The target was a cupredoxin family copper-binding protein from Alphaproteobacteria, possibly a single domain of it.

Target sequence: MAGADATAKIDNFTFEPATLTVKTGTTVTWINEDDIPHTVVATNKAFRSKALDTDDKFSFTFTTPGSYEYFCSLHPHMKATVVVQ

Starting antibody Fv, numbered sequentially along each chain: VH: EVQLQESGPSLVKPSQTLSLTCSVTGDSITLNAYSWIRKFPGNKLEYMGYIVGDKPAKYHPSLKSRISITRDTSKNQHYLQLSSVTTEDTATYYCANLTLDYWGEGTLVTVSA VL: DIVLTQSPATLSVTPGDSVSLSCRASQSVSNFLHWYQQKSHESPRLLIKYASESVSGIPSRFSGSGSGTDFTLSINSVETEDFGMYFCQQALTKFTTFGGGTKLEIK

All structures and binding outcomes described here were predicted from models of the complex, and none was measured.

The first design made the replacement L:F32W in the starting antibody, which served as the template, the best design so far. (H: and L: mark heavy- and light-chain residues; those without a prefix belong to the target.) In CDR-L1, L:F32 had rested against F13. The replacement was predicted to be affinity-reducing. Tryptophan kept that contact and also reached H75, so the contacts did not explain the loss, although the larger ring may have fitted less comfortably. The template was retained.

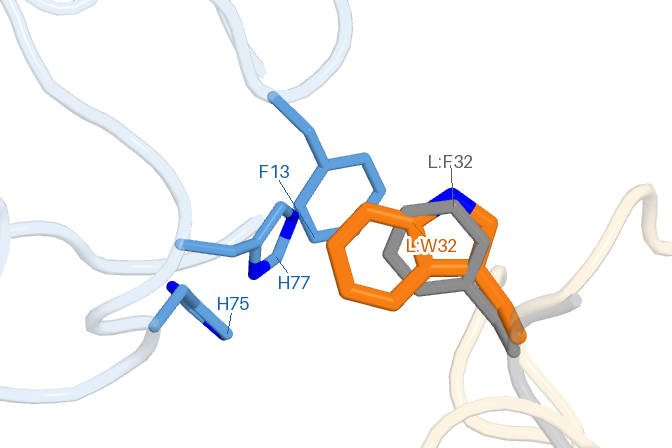
L:F32W beside F13, H75 and H77, with the old side chain gray, the new one orange and target residues blue. Here and below, any dashes link polar atoms that lie close in one sampled model; the discussion ignores those that don't recur across predictions.

The second design combined H:A33Y+H:Y50R. H:A33 in CDR-H1 had only grazed A51, while H:Y50 in CDR-H2 lay against P37 and D53 and hydrogen-bonded to the latter. Following these replacements, the modelled complex was much less stable. It had no reliable binding pose from which to read contacts. Crowding at H:33 and loss of the ring at H:50 were both plausible causes, and neither replacement was kept.

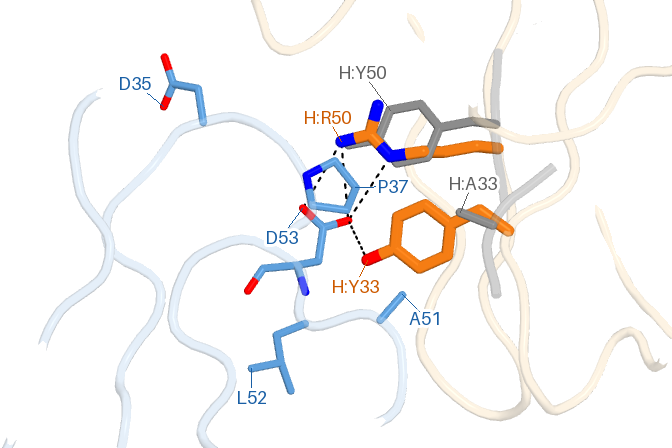
H:A33Y+H:Y50R near D35, P37, A51, L52 and D53.

Arginine appeared again in H:Y50R+H:K58S, which altered two CDR-H2 partners of D53: the hydrogen-bonding tyrosine and a lysine that formed a salt bridge. This complex was predicted to form less readily. H:R50 stayed against P37 but hydrogen-bonded to the backbone of D35, and H:S58 scarcely reached D53. The hydrogen bond from L:E53 to H77 also disappeared. Leaving the D53 carboxylate without either partner probably outweighed the new bond, and the template stood.

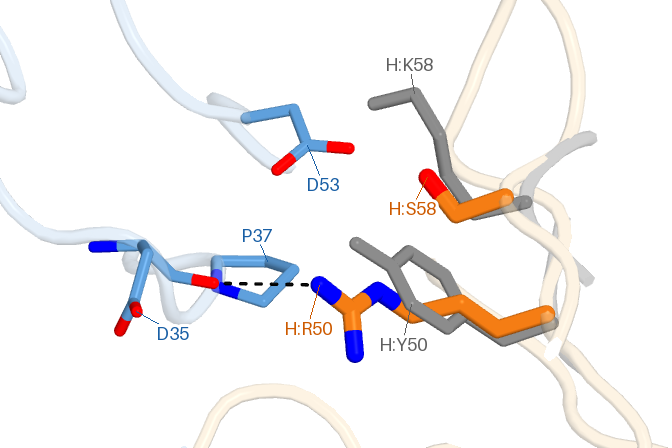
H:Y50R+H:K58S with D35, P37 and D53.

The replacement L:A91L enlarged a CDR-L3 residue that had made only slight contact with F13. It was predicted to be strongly affinity-reducing and was discarded. Leucine made no more contact with F13 than alanine had. The contacts offered no explanation, but a bulky side chain here may have disturbed the packing of the antibody's own loops.

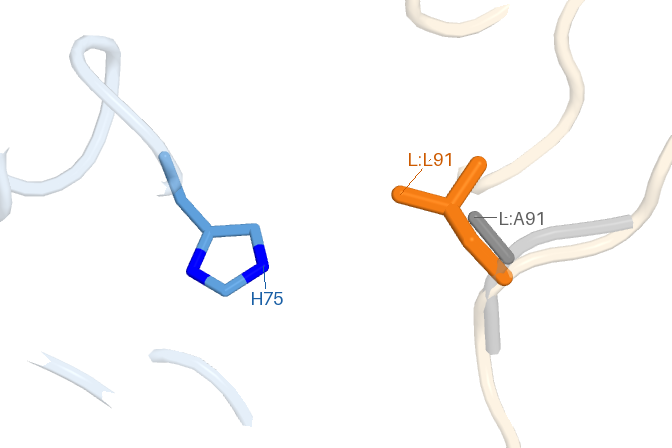
L:A91L near H75.

Farther along CDR-L3, L:K94Q exchanged a lysine that lay against D35 for a neutral amide. Following this replacement, the complex was computed to be more stable. Glutamine merely brushed D35 and I36, so added contact did not account for the gain. The lysine had formed no salt bridge with D35, and its charge may have been costly to shield from water. This design became the template.

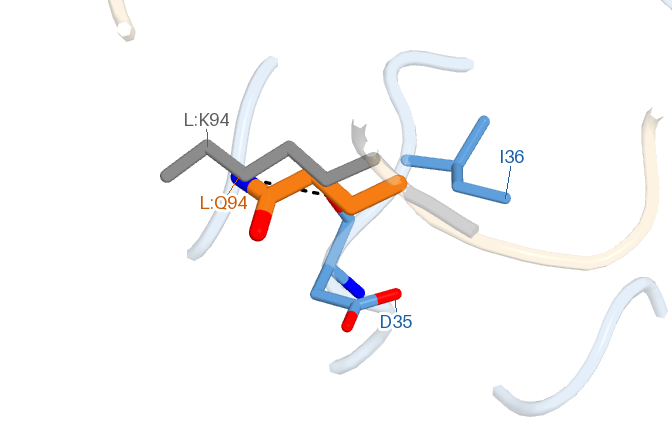
L:K94Q beside D35 and I36.

The next design, L:L92V+L:Q94T, placed two β-branched residues in CDR-L3. L:L92 had leaned on F13, and L:Q94 had lightly touched D35 and I36. The complex was expected to form far less readily. Threonine gained a hydrogen bond to the D35 backbone, but valine only skimmed F13 and I36, and H:V52 lost its contact with D53. Looser packing may have cost more than the bond returned, though the replacements could not be judged separately. Both were dropped.

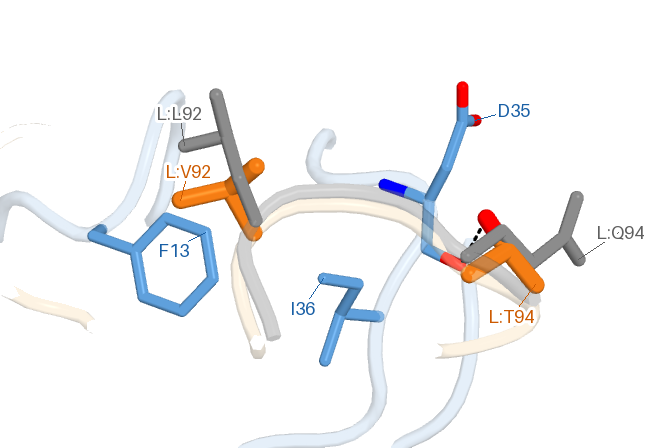
L:L92V+L:Q94T with F13, D35 and I36.

Two tyrosines entered with H:K55Y+L:Q94Y. In CDR-H2, H:K55 had formed a salt bridge with D56, while L:Q94 sat at the edge of D35 and I36. The pair was predicted to be strongly affinity-reducing, and the model gave no dependable placement of the antibody. Either ring might have been too bulky for its acidic surroundings. The template was unchanged.

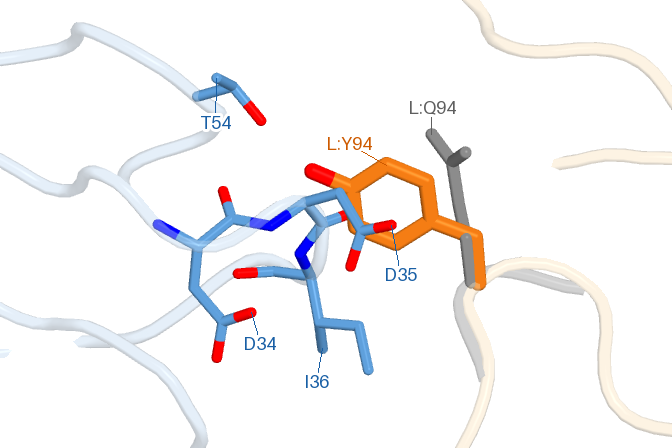
L:Q94Y laid onto the template's pose, near D34, D35, I36 and T54.

In H:Y50H+H:K58N, smaller polar residues replaced the tyrosine that touched P37 and D53 and the lysine that paired with D53. Following these replacements, the predicted complex was less stable. Asparagine hydrogen-bonded to D53, and H:K55 settled against D56, but histidine was left with only a faint contact to P37. A neutral hydrogen bond was probably a poor substitute for the salt bridge and the tyrosine's contacts together. The design was set aside.

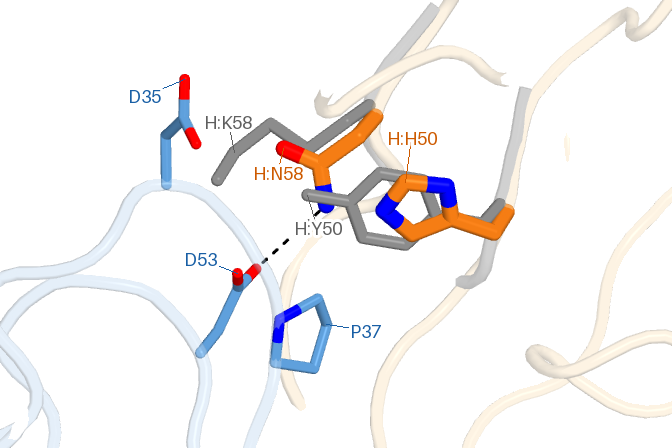
H:Y50H+H:K58N with D35, P37 and D53.

The design H:T30A+H:K55R changed a threonine that lay just within reach of K50 and the lysine that bridged to D56. Its complex was predicted to form more readily. Alanine remained marginal to K50, whereas arginine preserved the salt bridge and also lay closely against D56. The broad guanidinium group may have suited this carboxylate, but the gain could not be assigned to either replacement alone. Both passed into the template.

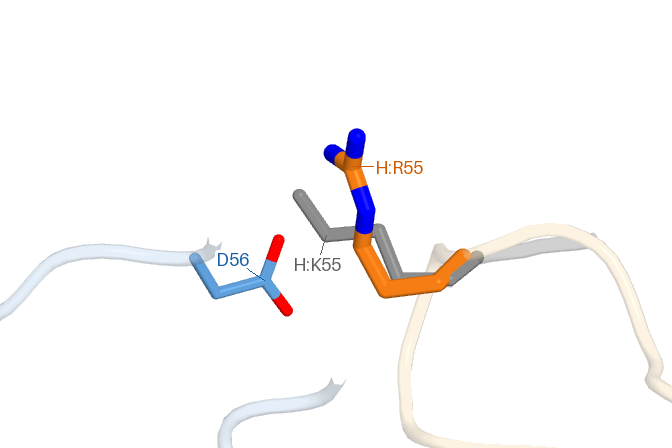
H:K55R beside D56.

The single replacement H:R55T then exchanged that arginine, with its salt bridge and close contact to D56, for a short neutral side chain. It was predicted to be roughly affinity-neutral. Threonine only grazed D53 and D56, so the salt bridge appeared dispensable, perhaps because water competed for both charges. This also cast doubt on arginine as the source of the preceding gain. The template kept H:R55.

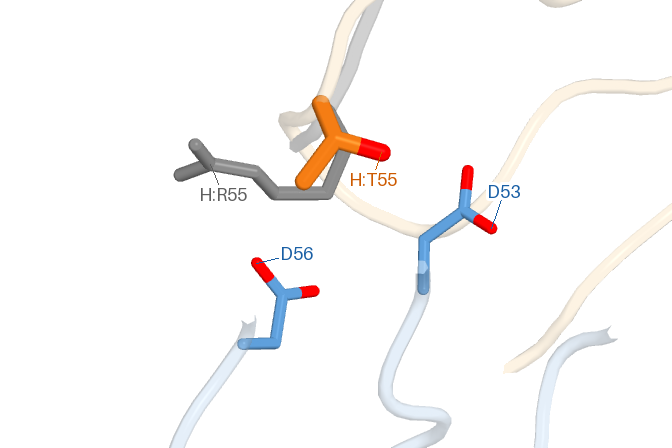
H:R55T near D53 and D56.

Next came H:L31F+L:L92V. In CDR-H1, H:L31 had rested on K50 and made a backbone-to-backbone hydrogen bond with A51. In this template, L:L92 touched F13 and I36 only lightly. Following these replacements, the modelled complex was less stable. Both new residues reproduced the old contacts, which left the loss unexplained. A backbone bond depends little on the side chain, so the larger ring had no obvious way to improve it. Neither replacement was carried forward.

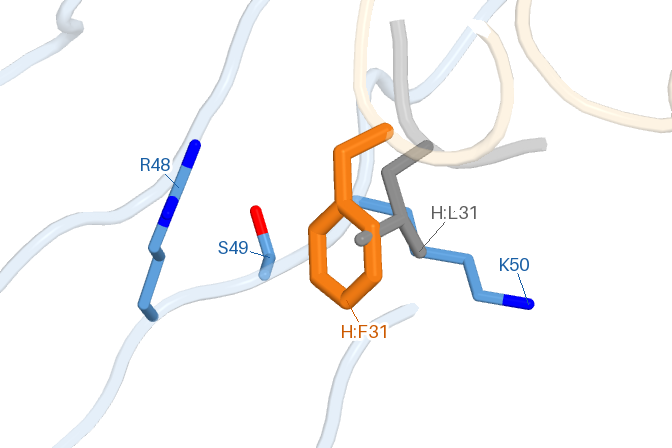
H:L31F beside R48, S49 and K50.

The design L:E53Y+L:L92F introduced two aromatic rings into the light chain. L:E53 in CDR-L2 had hydrogen-bonded to H77, and L:L92 had brushed F13 and I36. The complex was expected to form less readily. Tyrosine lay against H77 without the hydrogen bond, and phenylalanine pressed against F13. The added ring contacts may not have repaid the lost polar interaction, or either ring may have fitted poorly. The template remained in place.

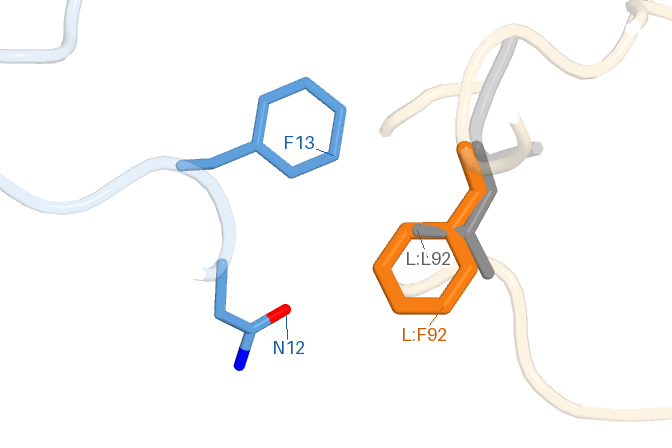
L:L92F beside N12 and F13.

Charges were introduced by H:A33R+L:Y50E, at the alanine bordering A51 and at a CDR-L2 tyrosine that lay against H77. The combination was predicted to be strongly affinity-reducing, and no trustworthy pose emerged. Arginine may have been too long for the space at H:33, and glutamate could not have supplied a flat ring face to H77. The pair was rejected.

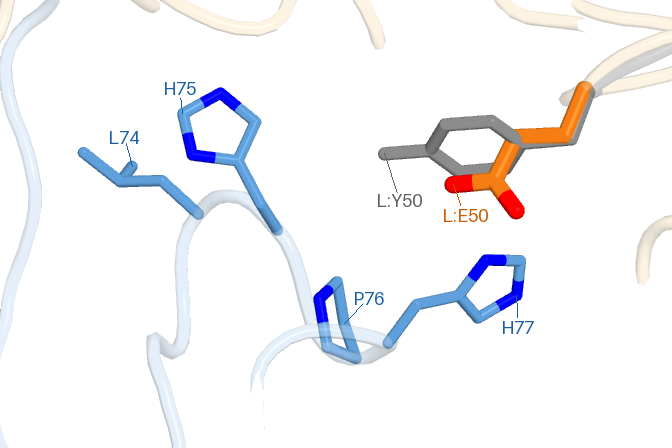
L:Y50E laid onto the template's pose, near L74, H75, P76 and H77.

In H:Y50W+H:T99L, two heavy-chain side chains were enlarged. H:Y50 had contacted P37 and hydrogen-bonded to D53, and H:T99 in CDR-H3 had rested against L74. Following these replacements, the computed complex was much less stable, with no well-defined binding arrangement. Tryptophan lacked the hydroxyl that could bond to D53, and either larger residue might have crowded the interface. The template was retained.

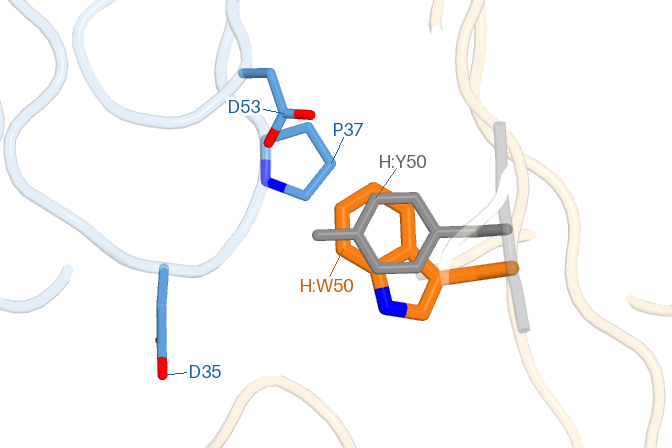
H:Y50W with D35, P37 and D53.

The design L:Y50R+L:L92I replaced the tyrosine against H77 and the leucine at the fringe of F13 and I36. Its complex was predicted to form far less readily. Arginine both touched and hydrogen-bonded to H77, while isoleucine kept the same light contacts as leucine. The contacts therefore did not explain so large a loss. A flexible cation may have suited the histidine less well than a ring, or β-branching may have strained CDR-L3. Both replacements were discarded.

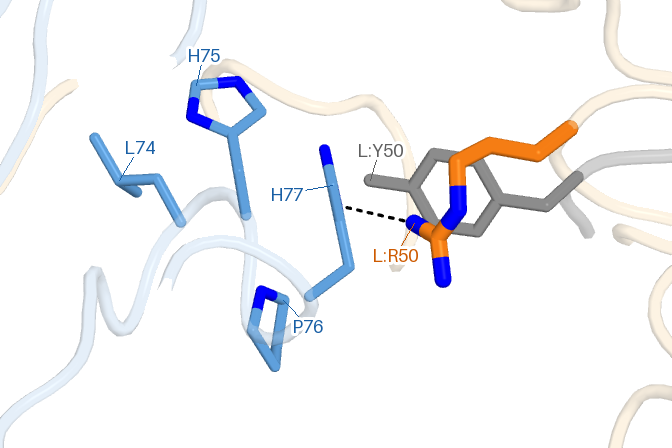
L:Y50R near L74, H75, P76 and H77.

Prolines entered both third loops in H:L98P+L:L92P. H:L98 had made a nonpolar contact with P37, and L:L92 had lightly met F13 and I36. The pair was predicted to be strongly affinity-reducing, and the antibody could not be placed with confidence. Proline restricts the backbone and removes its amide hydrogen, so either loop may have lost its shape. The template stood.

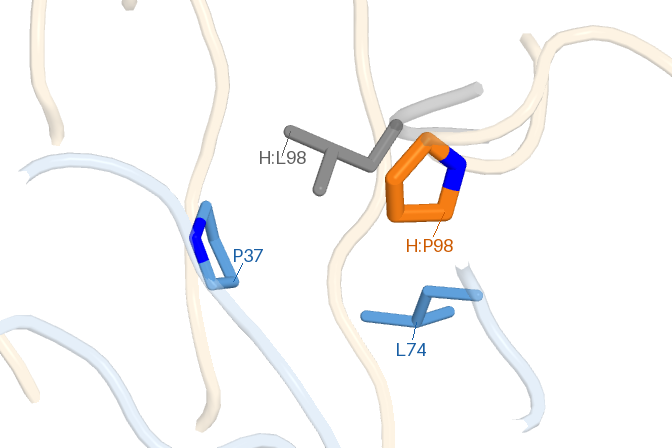
H:L98P near P37 and L74.

The design H:G53A+H:T99V changed a CDR-H2 glycine with no persistent target contact and the threonine against L74. Following these replacements, the complex was predicted to be more stable. Alanine now reached K50, and valine maintained the contact with L74. The added methyl group may have filled a small gap, while valine offered the leucine a nonpolar surface of nearly threonine's shape. Their contributions were not separated, and both joined the template.

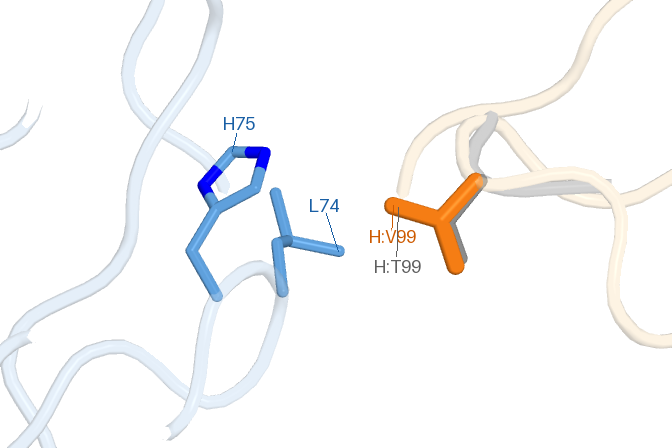
H:T99V beside L74 and H75.

In H:A33L+L:Y50Q, the replacements fell on the alanine that grazed A51 and the tyrosine that lay against H77. The complex was expected to form far less readily. Leucine reached P37, but glutamine held no lasting contact with the target, and H:L31 lost both its contact with K50 and its backbone bond to A51. The extra bulk may have pushed CDR-H1 away while CDR-L2 lost its hold on H77. Neither replacement was kept.

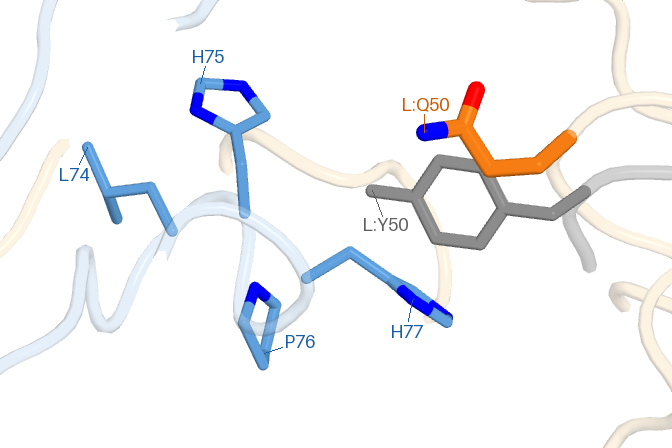
L:Y50Q near L74, H75, P76 and H77.

The best design overall carried H:T30A+H:G53A+H:K55R+H:T99V+L:K94Q. It was predicted to bind far better than the starting antibody, and its interface was modelled with confidence. This interface included a salt bridge between the unchanged H:D54 and K50.

Final sequence: VH: EVQLQESGPSLVKPSQTLSLTCSVTGDSIALNAYSWIRKFPGNKLEYMGYIVADRPAKYHPSLKSRISITRDTSKNQHYLQLSSVTTEDTATYYCANLVLDYWGEGTLVTVSA VL: DIVLTQSPATLSVTPGDSVSLSCRASQSVSNFLHWYQQKSHESPRLLIKYASESVSGIPSRFSGSGSGTDFTLSINSVETEDFGMYFCQQALTQFTTFGGGTKLEIK

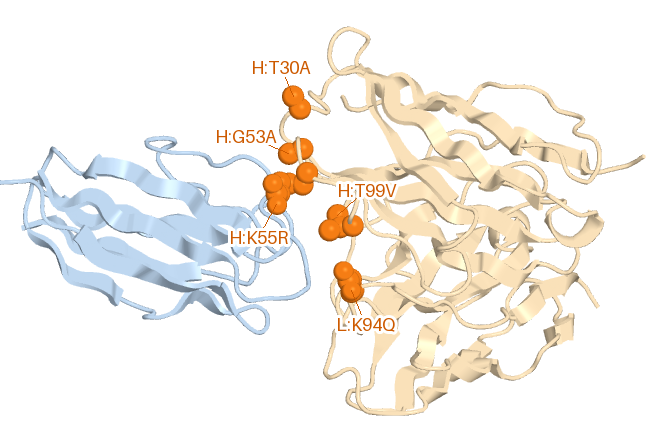
The whole final complex, with the target pale blue, the binder pale orange and side chains that differ from the start shown as orange spheres.

The predictions favored a binder that met P37 and D53 with tyrosine at H:50, supported by lysine at H:58 for the carboxylate and by H:V52 and H:L98 around the proline. They favored keeping the backbone bond from H:L31 to A51, and the best design had a small alanine at H:53 against K50 and a compact, nonpolar valine at H:99 against L74. On the light chain, the preferred arrangement placed L:F32 and L:L92 against F13, with the ring of L:Y50 and the hydrogen-bonding L:E53 at H77. Neutral glutamine was preferred to lysine at L:94, beside D35, whereas H:55 accepted threonine about as well as arginine near D56.

The predictions disfavored enlarging L:F32 or L:A91. They also went against every design that enlarged H:A33, replaced either H:Y50 or L:Y50, or altered H:K58 or L:L92, although those replacements always came in pairs and their individual costs remained uncertain. Overall, they favored modest adjustments around the existing aromatic and polar contacts over added bulk, new charges or prolines in the binding loops.